# Nanobody replacements against a GYD domain-containing protein

Target, a GYD domain-containing protein from Nitrobacteraceae: MHFCLTGQYTPRALNAILENPKTDRQEAARKLIEAAGGKLISMFSVAADGPGVLVIFDVPDPGAAPAISGLTVTAGTLQNVKLTRLFTQDEIKQVRQNAAKLRSSYTPPGS

Starting nanobody, numbered sequentially along its chain: QVQLQESGGGLVQAGGSLRLSCAASGRTDSLYIMGWFRQAPGTEREFVAAIELAYGLSYYADSVKGRFTISIDKAKNTVYLQMNSLKPEDTAVYYCAAMRDGEYSYGYDYWGQGTQVTVSS

All structures and binding effects described here were computed, not measured.

## Y32I/A50E/Y55F

By the model's reckoning, Y32I/A50E/Y55F was a weaker binder than the starting design, and it had no reliable pose. In CDR2, Ala50 had rested against target Pro62, and Tyr55 against target Phe87 and Val95. A larger, charged glutamate may have fitted poorly beside the proline, although no replacement was tested alone.

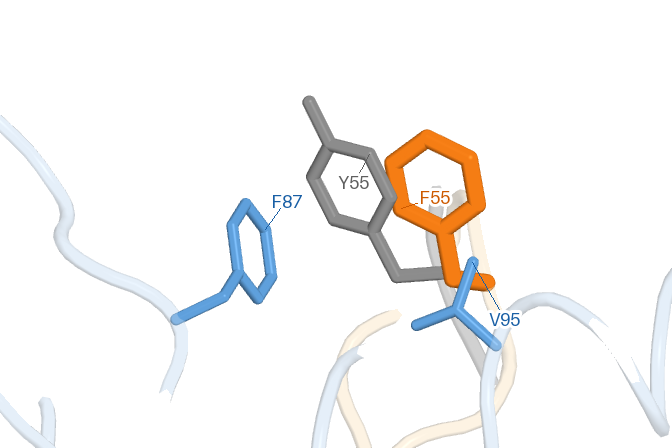
Y55F overlaid on the earlier pose near target Phe87 and Val95, with the old side chain gray, the new one orange and target residues blue. Dashes in these pictures mark polar contacts in a single prediction; the text follows the consensus of the predictions, so the two can differ.

## Y32I/Y59L

The binder carrying Y32I/Y59L was predicted to underperform the starting design, again without a dependable pose. Tyr32 in CDR1 had only grazed the target, but Tyr59 in CDR2 had hydrogen-bonded to target Arg85 and Glu91, which leucine's side chain cannot do.

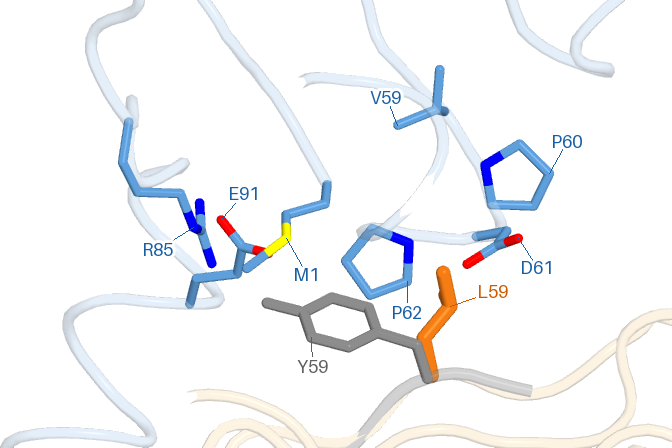
Y59L overlaid on the earlier pose near target Met1, Arg85 and Glu91.

## Y59R/M99L/G102L

Within the binder, Y59R/M99L/G102L greatly increased predicted affinity, making this the best design so far. Arg59 kept the contact with target Met1 but lost the tyrosine's hydrogen bonds. In CDR3, Leu99 lay against target Pro66 rather than Gly63, while Leu102 reached target Phe3 and Leu83, where glycine had made no stable contact. Covering these hydrophobic strand residues plausibly contributed to the gain.

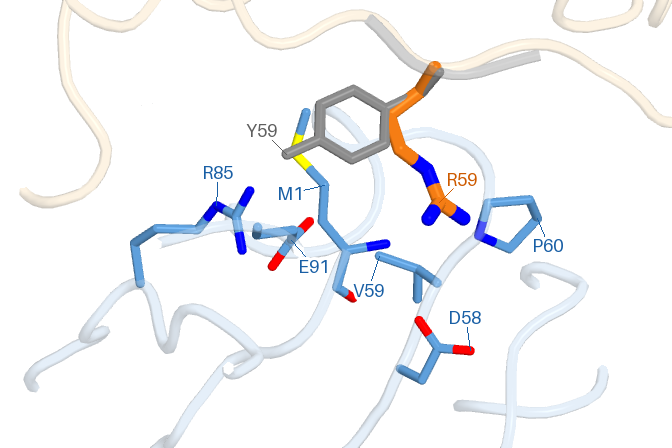
Y59R near target Met1, Arg85 and Glu91.

## L102M/G107Y

According to the model, L102M/G107Y likely had little effect on binding, and it was not kept. Met102, also hydrophobic, still covered target Phe3 and Leu83 and added Pro66. In CDR3, Tyr107 hydrogen-bonded to target Asp61, where glycine had only brushed the neighboring helix. The extra contacts brought no evident benefit.

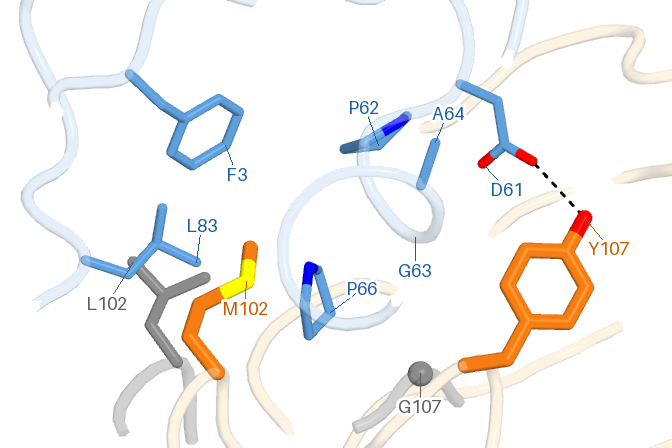
L102M/G107Y near target Phe3, Asp61, Pro66 and Leu83.

## E52D/S105T/Y108M

The model rated E52D/S105T/Y108M a much weaker binder than the best design so far and could not place it confidently. Glu52 in CDR2 had formed a salt bridge with target Arg85, which the shorter aspartate might not reach. In CDR3, methionine lacked the hydroxyl and ring of Tyr108, which had hydrogen-bonded to target Asp61 and the Gly63 backbone. Ser105 had made only glancing contact.

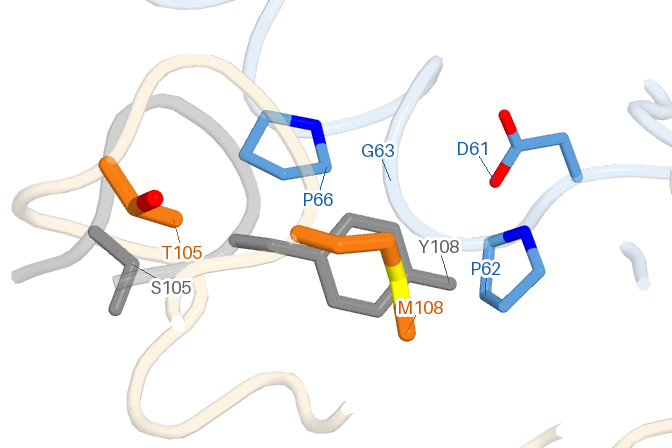
Y108M/S105T near target Asp61, Gly63 and Pro66.

## R59Y/Y106G/G107R

Carrying R59Y/Y106G/G107R, the binder was expected to underperform the best design so far. Tyr59 regained its hydrogen bonds to target Arg85 and Glu91. However, Gly106 gave up the tyrosine's packing on target Gly70, Arg107 found no lasting partner, and binder Leu99 and Leu102 lost contacts. A loosened CDR3 may have outweighed the restored bonds.

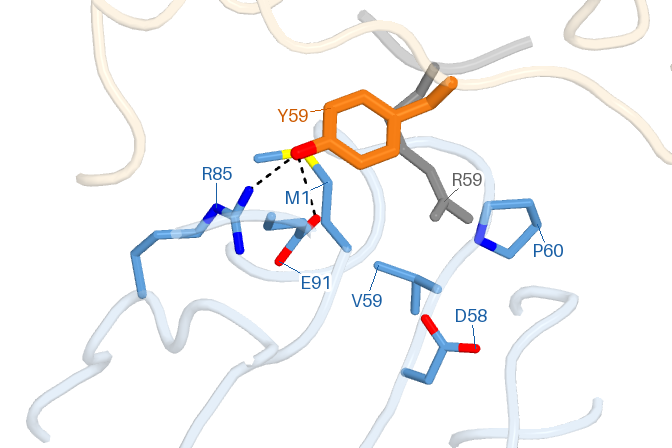
R59Y near target Met1, Arg85 and Glu91.

## I33T/L102G/G107D

The I33T/L102G/G107D change sharply decreased predicted affinity and left the pose uncertain. It removed the leucine covering target Phe3 and Leu83 and put a polar threonine where Ile33 in CDR1 had met target Pro62. Asp107 might also have been repelled by target Asp61.

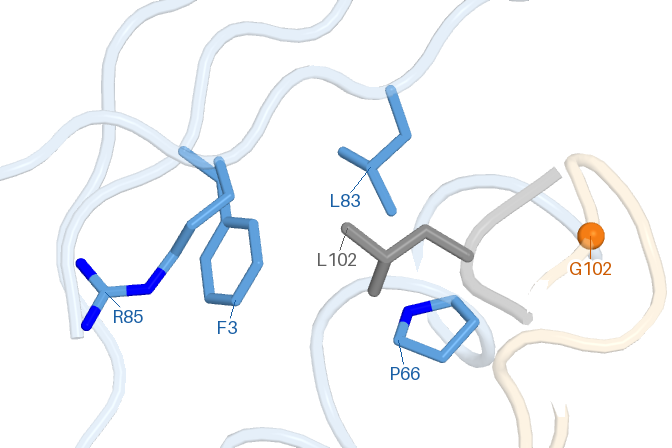
L102G overlaid on the earlier pose near target Phe3 and Leu83.

## R59L/S105Y/Y108I

From what the model said, R59L/S105Y/Y108I likely diminished binding greatly, and no trustworthy pose emerged. Isoleucine could not supply Tyr108's side-chain hydrogen bonding at target Asp61. Leucine also removed the polar group at binder position 59, and Tyr105 added bulk near target Pro66, so the cause remained ambiguous.

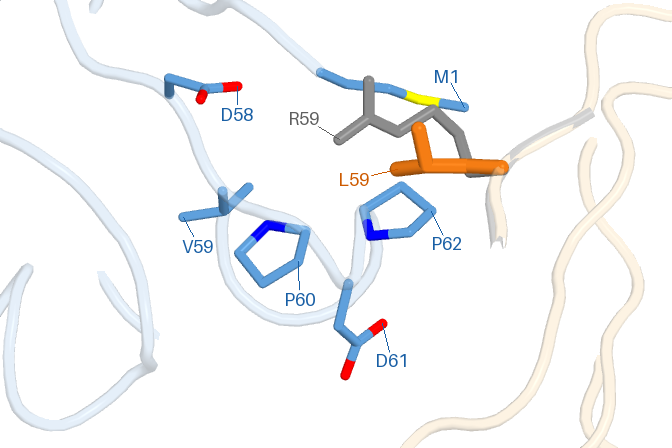
R59L overlaid on the earlier pose near target Met1, Asp58 and Pro60.

## E52I/Y55F/G107L

By the model's estimate, E52I/Y55F/G107L was a far weaker binder than the best design so far, with no settled pose. Isoleucine could not form Glu52's salt bridge to target Arg85, a plausible cost. Phe55 retained an aromatic ring, while Leu107 added bulk beside the target helix at Pro66.

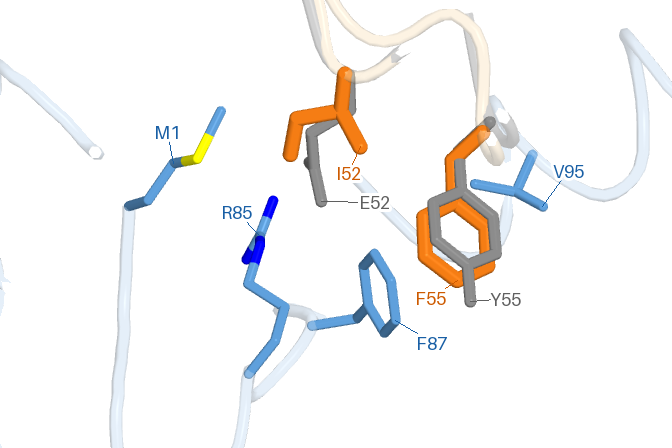
Y55F/E52I overlaid on the earlier pose near target Met1, Arg85, Phe87 and Val95.

## Y32K/L102P/G107A

The binder with Y32K/L102P/G107A was predicted to fall short of the best design so far. Pro102 touched target Phe3 and Pro66 but no longer Leu83, which binder Glu103 met instead. Neither Lys32 nor Ala107 held a contact, and binder Tyr108 lost its bond to the target Gly63 backbone. Proline may have reshaped CDR3 unfavorably.

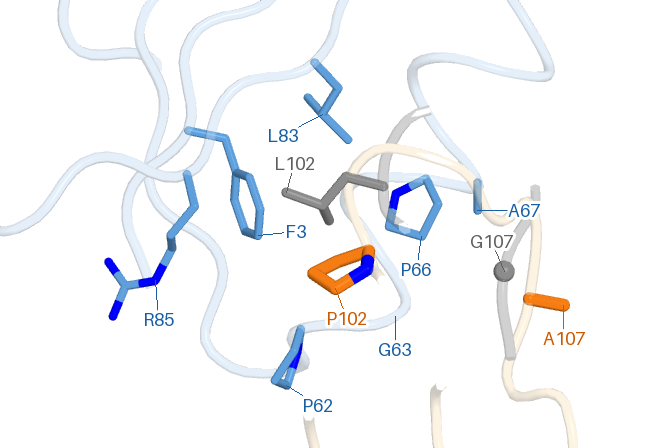
L102P/G107A near target Phe3, Pro66 and Leu83.

## Y32F/L57W

Within the binder, Y32F/L57W decreased computed affinity. Phe32 packed against target Arg85. In CDR2, Trp57 kept leucine's contacts with target Phe87, Glu91, Gln94 and Val95 and added a hydrogen bond to Gln94. However, binder Tyr55 lost its backbone hydrogen bond to target Asn98, suggesting that the larger ring nudged the loop.

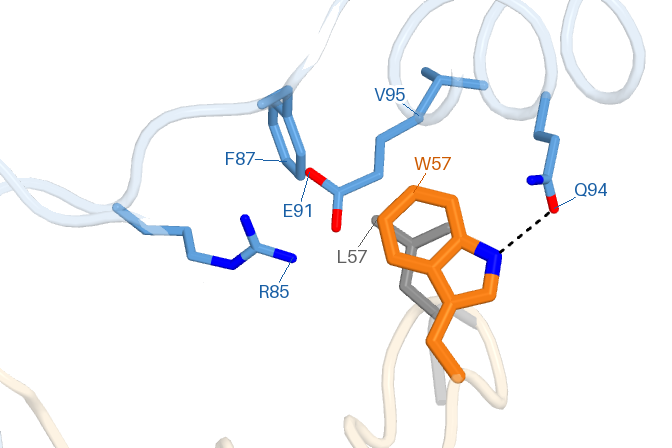
L57W near target Phe87, Glu91, Gln94 and Val95.

## G56D/R59N

The model indicated that G56D/R59N likely enhanced binding, and this became the best design so far. Asp56 in CDR2, like the glycine before it, only grazed target Asn98. Asn59 kept the contact with target Met1 and added a hydrogen bond to the Pro60 backbone, which its short amide may have been better placed to make than arginine's long side chain.

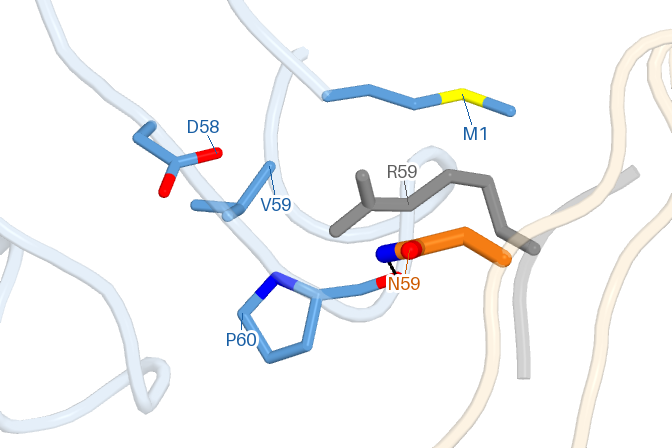
R59N near target Met1 and Pro60.

## L102G/Y106G

By the model's reckoning, L102G/Y106G bound far more weakly than the best design so far. Gly102 lost leucine's packing on target Phe3, Pro66 and Leu83, and Gly106 no longer reached target Gly70. Removing both side chains stripped away hydrophobic contact and probably made CDR3 more flexible.

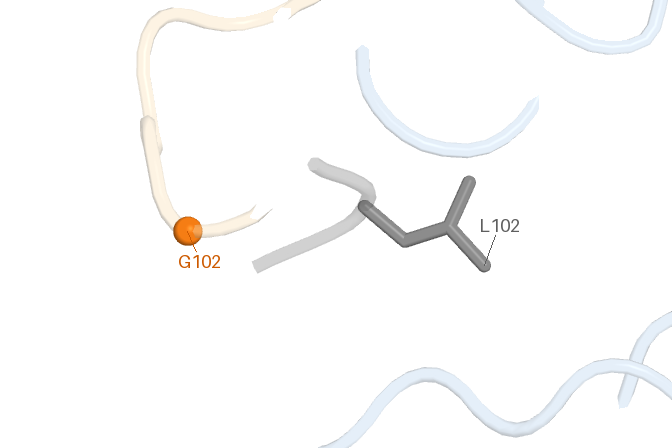
L102G, with the old binder overlaid on the new pose and no target residue close enough to draw.

## L57Y/N59I/Y106N

Carrying L57Y/N59I/Y106N, the binder was predicted to trail the best design so far by a wide margin, and it lacked a reliable pose. Ile59 could not make asparagine's bond to target Pro60, Asn106 lacked the ring that had covered target Gly70, and Tyr57 might have crowded the target helix at Val95.

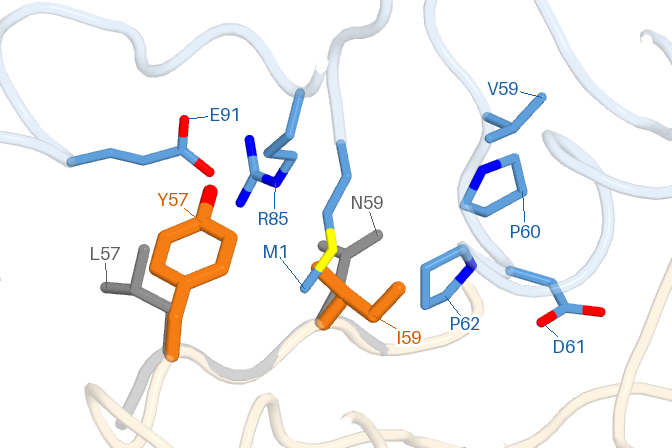
L57Y/N59I overlaid on the earlier pose near target Met1, Pro60 and Glu91.

## I33A/Y108W

The I33A/Y108W change increased predicted affinity, giving a new best design so far. Trp108 preserved the hydrogen bond to target Asp61 and extended its packing to Pro62, which the smaller Ala33 now only brushed. Binder Leu99 also reached that proline, and Asp56 gained a backbone hydrogen bond to target Asn98, although framework residues Phe37 and Phe47 each lost contact area. The alanine may have made room for repacking around the larger ring.

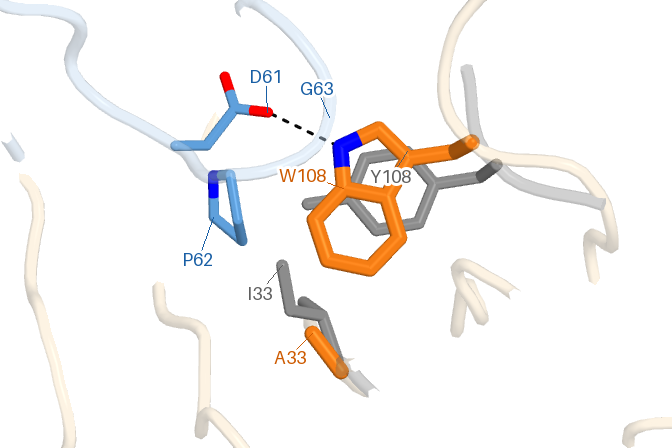
Y108W/I33A near target Asp61, Pro62 and Gly63.

## S105T/W108V

According to the model, S105T/W108V likely diminished binding. Thr105 packed against target Pro66 more closely than serine had, but Val108 lost the hydrogen bond to target Asp61 and nearly all of tryptophan's packing. That loss seemed the likelier cause.

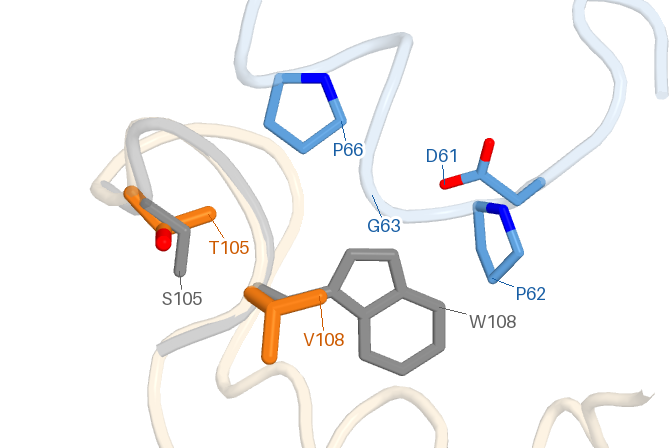
W108V/S105T near target Asp61, Pro62, Gly63 and Pro66.

## D101S/Y106F

The model judged D101S/Y106F about as good a binder as the best design so far, and it was not kept. In CDR3, Ser101 grazed target Pro66, where aspartate had held no contact. Phe106 still covered target Gly70 and also reached Thr74, suggesting that the ring mattered more than the hydroxyl.

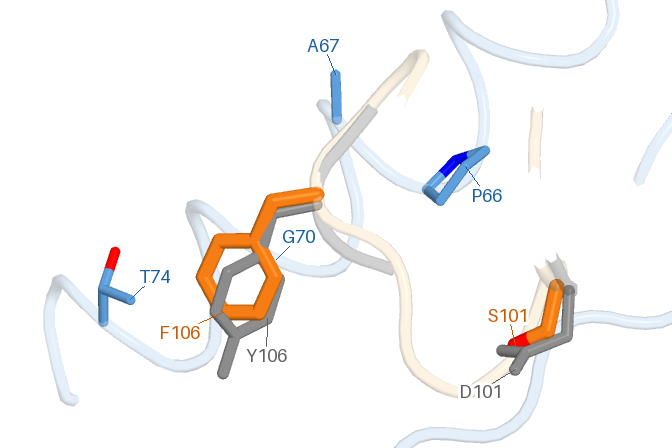
Y106F/D101S near target Pro66, Gly70 and Thr74.

## The final design

The best design overall carried I33A/G56D/Y59N/M99L/G102L/Y108W. It was predicted to bind far better than the starting nanobody, with moderate confidence in the interface.

Final sequence: QVQLQESGGGLVQAGGSLRLSCAASGRTDSLYAMGWFRQAPGTEREFVAAIELAYDLSNYADSVKGRFTISIDKAKNTVYLQMNSLKPEDTAVYYCAALRDLEYSYGWDYWGQGTQVTVSS

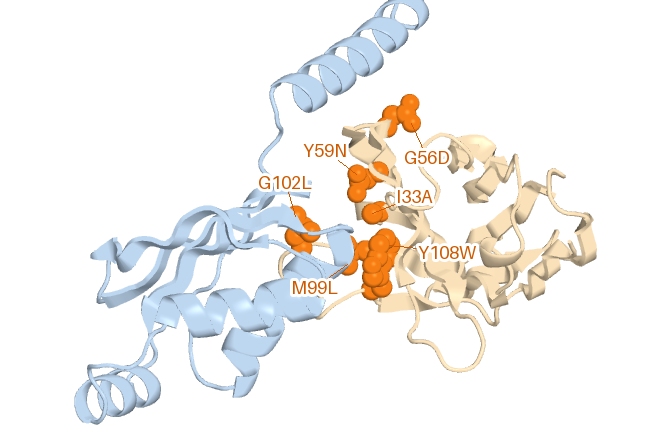
The whole final complex, with the target pale blue, the binder pale orange and side chains that differ from the start as orange spheres.

## What the target wants from a binder

Because replacements were tested in groups, individual preferences remained inferences. In CDR3, the predictions favored leucine or methionine at 102 to cover target Phe3 and Leu83, and an aromatic ring at 106 over target Gly70. At 108 they favored a ring able to hydrogen-bond to target Asp61, best of all tryptophan paired with Ala33, with Leu99 alongside at target Pro62.

In CDR2, they favored Glu52 opposite target Arg85 and a polar residue at 59, especially asparagine paired with Asp56. Tyr55 and Leu57 were retained against target Phe87 and Val95, as was the small Ala50 against target Pro62.

The predictions disfavored designs with glycine at binder position 102 or 106, proline at 102, aliphatic side chains at 59 or 108, larger rings at 57, or a replaced Glu52. No design that replaced binder Tyr32 or Gly107 improved predicted binding.